The target is a bacteriocin immunity protein from Lactococcus.

Target sequence: MNKKEQRTQAIMIMTQLIDTMKSQENAPLLTLLTESSHQLAENKEAIQYVLPRVCNAIASEMLTDNTIVSDETTELYFKLKQLSSKSAYKVGNPGFL

Starting minibinder: SIDELIDFLSSVLKKLQNGEVTDMSGAIESVLDNLQEGKAEPKFINKAKILLDARRNGEISFDSAAEALIAFLKSAIKNLKAQQ

In silico complex, binder last:
Amino acid sequence: MNKKEQRTQAIMIMTQLIDTMKSQENAPLLTLLTESSHQLAENKEAIQYVLPRVCNAIASEMLTDNTIVSDETTELYFKLKQLSSKSAYKVGNPGFL
Amino acid sequence: SIDELIDFLSSVLKKLQNGEVTDMSGAIESVLDNLQEGKAEPKFINKAKILLDARRNGEISFDSAAEALIAFLKSAIKNLKAQQ
């Protein structure tokens, strides 16, 4: 999967996460997801920095006592984590560049 | 049974509070497996999955994972006892 495809998939997953989380009234996380999605869409920041930051924020929020973690949110989180792993240091042949 | 699940979770909580856990990801995995087998509410299963992932990937420290697991176990045990 090339970097453009990874960026598109990341935006799709983040959009689904935003839709899932709107009913949970988590304004800080919704703001982060929206901002990060825009940063990827505008190519303002590289996916290998955006995805780990977003994944860490989601995990931190989901581990608080007050957070309800649905099956859908959990599935989307792990899809995003898998994509983050692919983009961090094994994708795009960093030794090739 | 719900009683067996409560007993298991309580035993892990006791070990954690006594500083007897040395394999944190193993402890979290055992908790997750027992929650799944005992058909605990999805919110507990999902939180355990995320905690295991965060610990396995080194995203939280041993001590932070222990604190999170203790708080999680207290909440899960309270919820299960309320179901009896």
């Amino acid at each position: 999967m090339n970097k453009k495809e990874q960026r598109t998939q990341a935006i799709m997953i983040m959009t689904q996460l935003i839709d899932t989380m709107k009913s949970q009234e988590n304004a800080p996380l919704l703001t982060l997801l929206t901002e990060s999605s825009h940063q990827l869409a505008e190519n303002k920041e590289a996916i290998q920095y955006v995805l780990p930051r977003v994944c860490n924020a989601i995990a931190s929020e989901m581990l608080t006592d007050n957070t309800i973690v649905s099956d859908e949110t959990t599935e989307l989180y792990f899809k995003l984590k898998q994509l983050s792993s692919k983009s961090a240091y094994k994708v795009g042949n960093p030794g090739f560049l | 049974s719900i009683d067996e699940l409560i007993d298991f979770l309580s035993s892990v909580l006791k070990k954690l509070q006594n500083g007897e856990v040395t394999d944190m990801s193993g402890a979290i995995e055992s908790v997750l497996d027992n929650l799944q087998e005992g058909k605990a509410e999805p919110k507990f299963i999902n939180k355990a999955k995320i905690l295991l992932d965060a610990r396995r990937n080194g995203e939280i420290s041993f001590d932070s994972a222990a604190e999170a697991l203790i708080a999680f176990l207290k909440s899960a045990i309270k919820n299960l006892k309320a179901q009896q």

Every structure and binding outcome described here was predicted by computer, and none was measured.

The first candidate, K47→H, was expected to leave affinity about where it stood in the starting design, which remained the reference for comparison. On the binder's helix 3, K47 had hydrogen-bonded to the backbone of target T64, D65 and T67 and rested against V69. Histidine instead lay against target L63 and N66, which may have made up for the lost bonds.

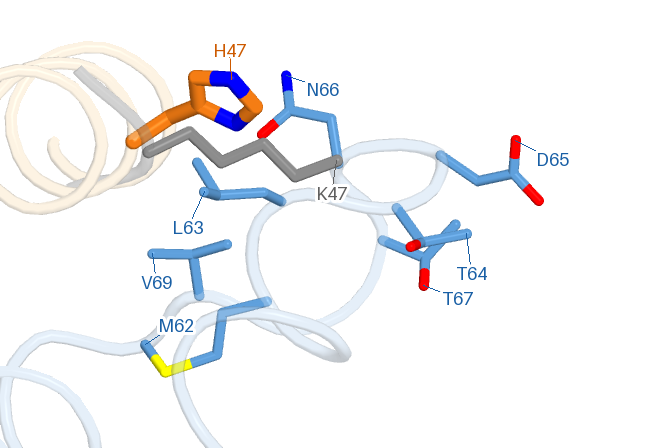
The K47→H change near target L63, T64, D65, N66, T67 and V69, with the old side chain gray, the new one orange and target residues blue. In every panel, a dashed line is a polar contact in that particular model; only those that persist from model to model count as bonds in the text.

D53→H, further along helix 3, was expected to reduce affinity. The aspartate had formed a salt bridge with target K81, hydrogen-bonded to Y77 and touched F78. The variant could not be placed reliably on the target, but losing the negative charge opposite K81 was a plausible cause.

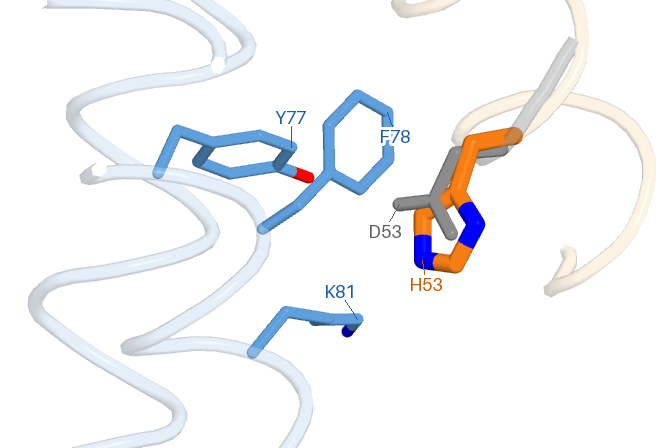
D53→H beside target Y77, F78 and K81.

With D53→L, the expected reduction in affinity was large. No dependable model of the complex emerged. Leucine is close to aspartate in shape but can form neither a salt bridge nor a side-chain hydrogen bond, suggesting that contact with target F78 alone was not enough.

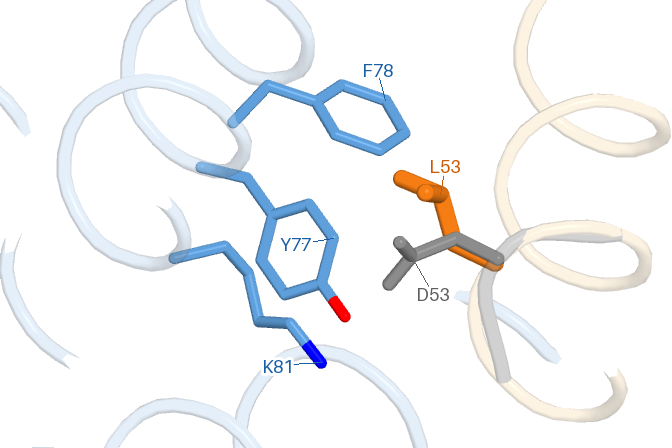
D53→L laid onto the reference pose, near target Y77, F78 and K81.

I50→K was expected to reduce affinity sharply. From helix 3, I50 had nestled among target A59, M62, L63, Y77 and F78, a largely hydrophobic patch. The variant's placement was uncertain, but burying a charge there would probably be costly.

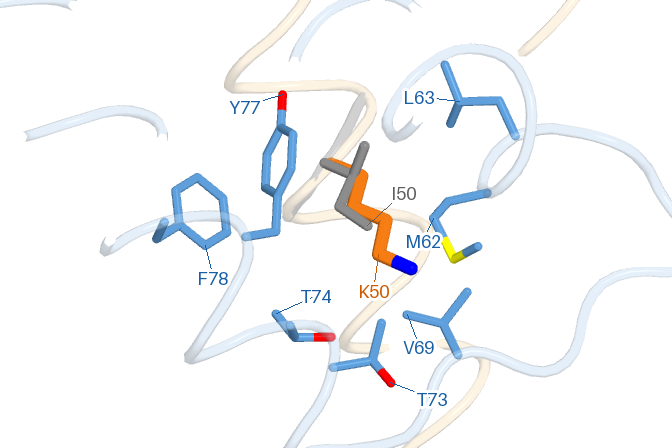
I50→K overlaid on the reference pose, among target M62, L63, Y77 and F78.

For K47→N, the prediction was greatly reduced affinity, with no trustworthy binding arrangement. Asparagine may have been too short to reach the target backbone at T64, D65 and T67, while also lacking the ring that had given histidine another way to fit.

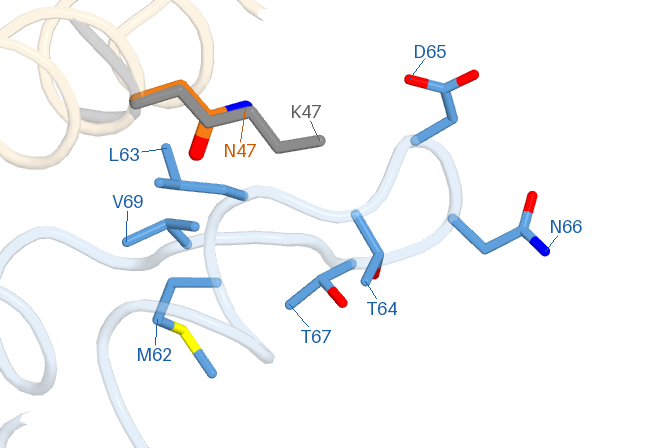
K47→N placed on the reference pose, beside target T64, D65, T67 and V69.

The change N46→I was expected to reduce affinity substantially. On helix 3, N46 had hydrogen-bonded to target D71 and the backbone of V69, while fitting against V69 and T74. Isoleucine's side chain cannot make those bonds, a likely explanation, although its own contacts could not be established.

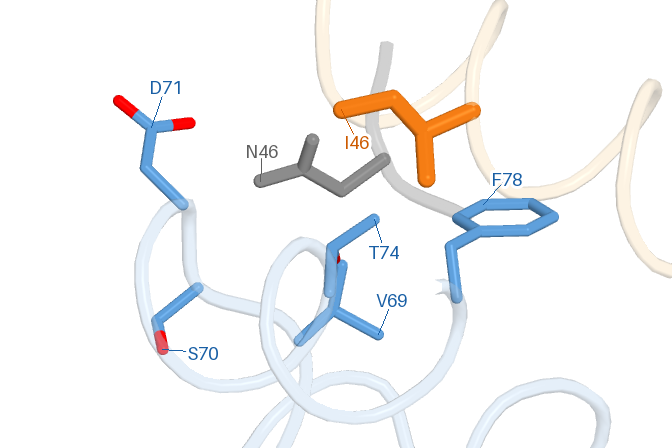
N46→I near target V69, S70, D71 and T74.

F62→H made little difference to expected affinity and was not kept. Neither side chain at this helix 4 position held a consistent contact with the target, so the more polar ring apparently had little to disturb at the interface.

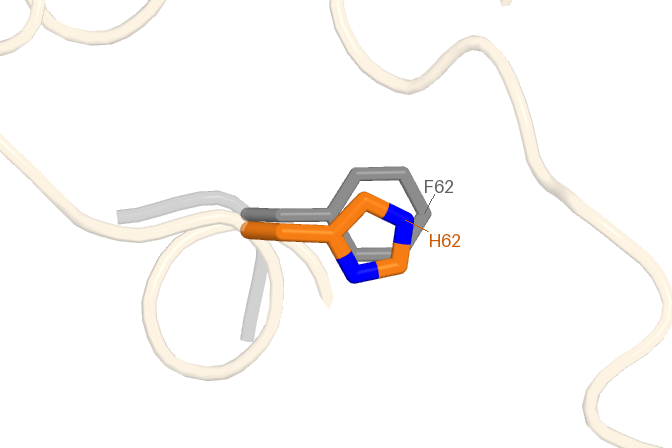
F62→H, with no target residue close enough to be drawn.

A steep reduction in affinity was expected from I50→A. The complex could not be modelled with confidence, but alanine would presumably leave a gap against target M62, L63, Y77 and F78. Together with the lysine result, this suggested that the position needed both bulk and hydrophobicity.

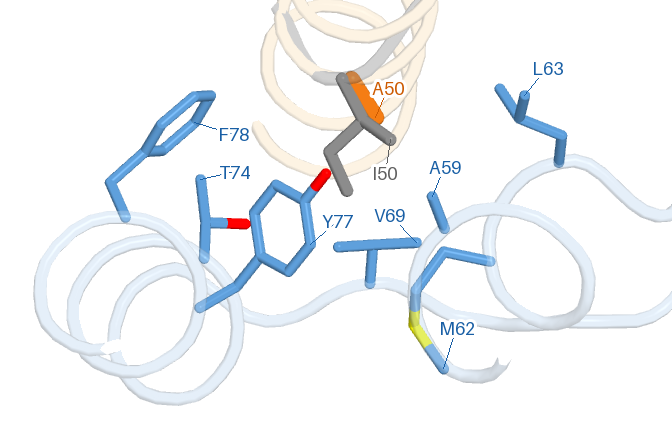
I50→A superimposed on the reference pose, among target A59, M62, L63, Y77 and F78.

N46→R was expected to reduce affinity, and its position on the target was unclear. Arginine can donate hydrogen bonds and might have paired with target D71. Its result implied that the compact geometry of asparagine beside target V69 mattered more than an opposite charge.

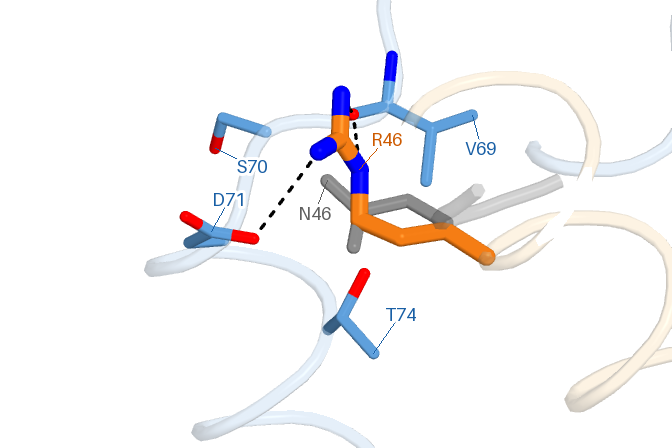
N46→R beside target V69, S70, D71 and T74.

A71→R was expected to enhance affinity greatly, and this candidate became the reference. The alanine on helix 4 had only grazed target D65. Arginine reached that loop residue, lay against it and formed a salt bridge, so both length and positive charge probably helped.

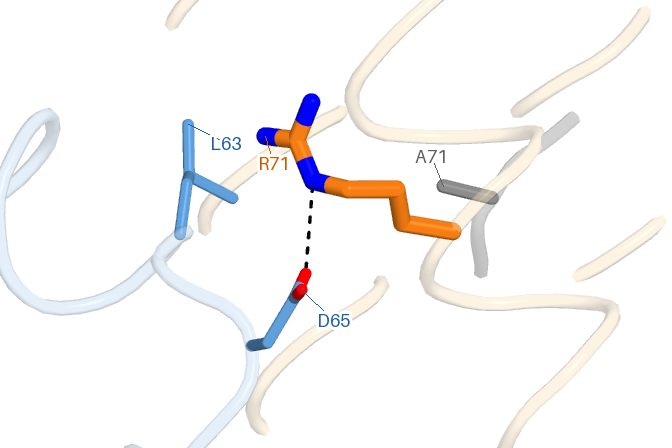
A71→R near target L63 and D65.

Against the new reference, L51→I was expected to reduce affinity severely. Both isomers contacted target L63 from helix 3, but binder N46 lost a hydrogen bond that it had made in this reference to the backbone of target S70. Isoleucine branches closer to the main chain and may have shifted how the helix sat, though the contacts hardly explained so large an effect.

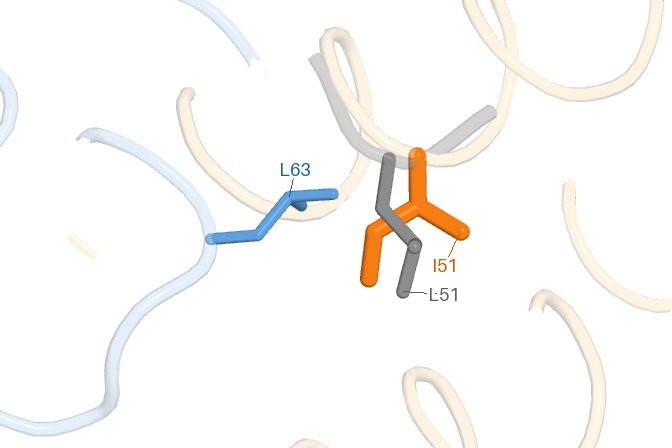
L51→I next to target L63.

Reduced affinity was also the expectation for K49→Y, on helix 3. Lysine and tyrosine each leaned on target F78, so the aromatic ring brought no new partner. The contacts did not reveal why it fared worse.

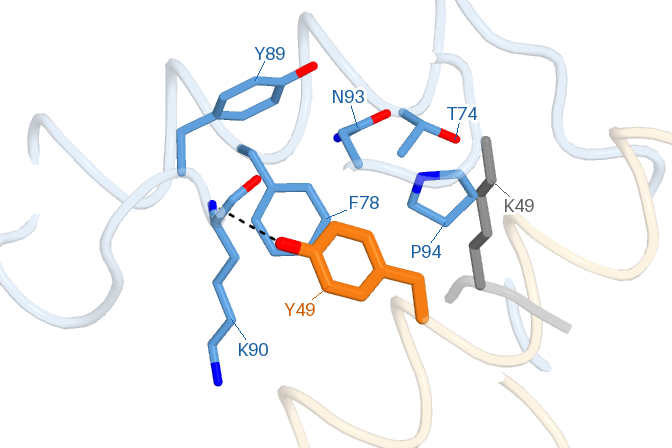
K49→Y with target T74, F78, Y89 and nearby residues.

D53→W was expected to reduce affinity by a wide margin, and it yielded no reliable complex. In this reference, the aspartate touched target F78 and paired with K81. Tryptophan added considerable bulk and, like histidine and leucine, removed the negative charge, the likeliest common reason for these results.

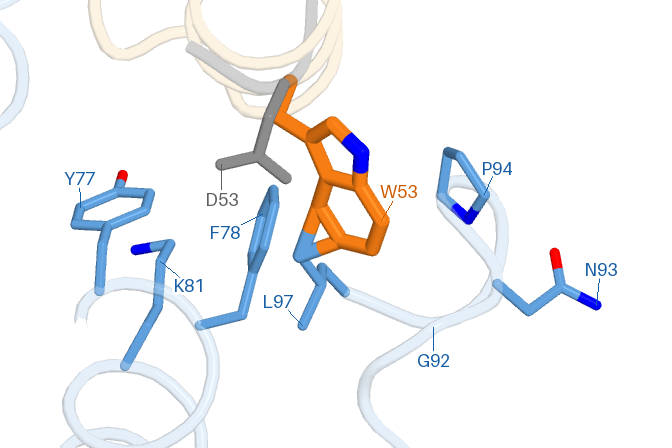
D53→W with target Y77, F78, K81 and nearby residues.

With K43→Q, affinity was expected to be strongly enhanced, and the change joined R71 in the reference. The lysine on helix 3 had only brushed target I68 and V69, whereas glutamine settled against I68. Elsewhere, binder N46 gained a hydrogen bond to target T74, while binder R71 lost its salt bridge to target D65. A shorter, neutral side chain may have suited these hydrophobic loop residues well enough to outweigh that loss.

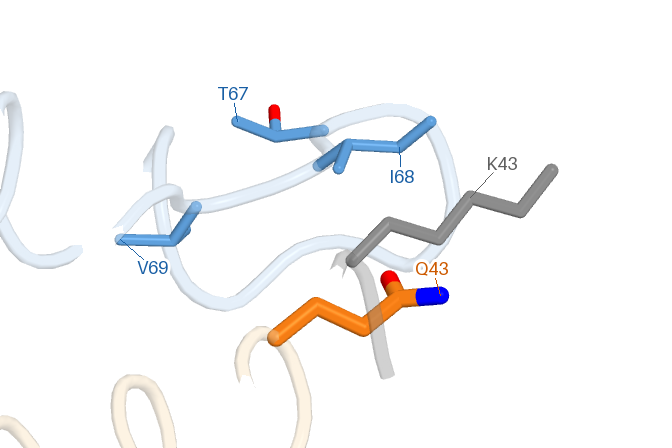
K43→Q beside target T67, I68 and V69.

E29→Q left expected affinity essentially unchanged, so the reference stood. On helix 2, neither glutamate nor glutamine engaged the target steadily, which probably explained why removing the charge mattered so little.

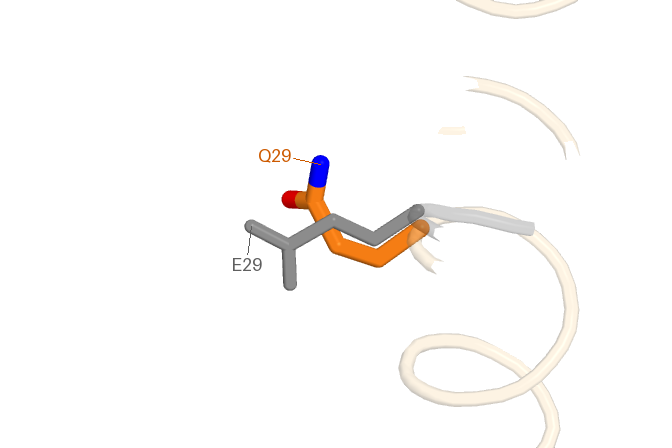
E29→Q, with no target residue near enough to show.

F72→I was expected to enhance affinity and was carried forward with Q43 and R71. The phenylalanine on helix 4 had made no lasting target contact. Isoleucine just reached target L63, while binder K47 lost a contact with that same residue. The smaller side chain may have altered how helices 3 and 4 fitted together, but these modest shifts left the cause uncertain.

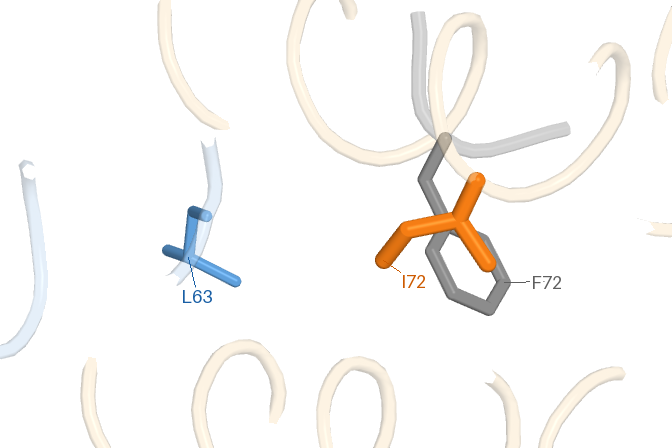
F72→I near target L63.

For K47→A, a reduction in affinity was expected, and the reference was retained. Lysine had hydrogen-bonded to the backbone of target T64 and T67 and rested on V69, whereas alanine only skimmed L63, N66 and V69. Binder Q43 also moved from target I68 to V69, and binder N46 lost its hydrogen bond to target T74. The lysine therefore seemed both to hold the target loop and to help position its own neighbours.

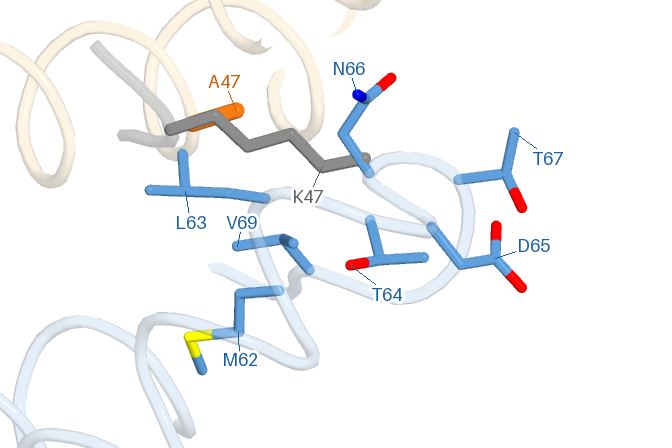
K47→A beside target L63, T64, N66, T67 and V69.

The best design overall carried K43→Q + A71→R + F72→I, which together were expected to enhance affinity greatly over the start.

Final sequence: SIDELIDFLSSVLKKLQNGEVTDMSGAIESVLDNLQEGKAEPQFINKAKILLDARRNGEISFDSAAEALIRILKSAIKNLKAQQ

Its interface was predicted with confidence. Helix 3 supplied most of the contacts, and binder E59, in a loop, joined D53 in pairing with target K81. On helix 4, binder R71 now hydrogen-bonded to the backbone of target L63, and binder S75 to target D65. The arginine thus ended in a different role from the one it first took.

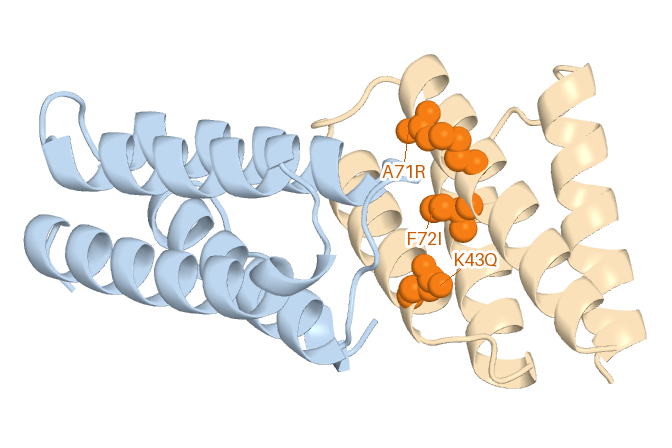
The final complex, with the target pale blue, the binder pale orange and side chains that differ from the start shown as orange spheres.

For this target, the predictions favored a helix with a hydrophobic centre and polar contacts on either side. At the centre, binder I50 filled the patch formed by target A59, M62, L63, Y77 and F78, supported by leucine at 51 against target L63 and lysine at 49 against target F78. On one side, they favored aspartate at binder position 53, facing target K81. On the other, they favored asparagine at 46 for hydrogen bonds around target V69 to T74, neutral glutamine at 43 beside target I68, and lysine at 47 to reach the target loop's backbone, with histidine tolerated. On helix 4, arginine was preferred to alanine at 71, and isoleucine to phenylalanine at 72.

The predictions argued against a charged or very small side chain at binder position 50, removing the acid at 53, replacing the asparagine at 46 with isoleucine or arginine, shortening 47 to asparagine or alanine, tyrosine at 49, and even the seemingly conservative isoleucine at 51.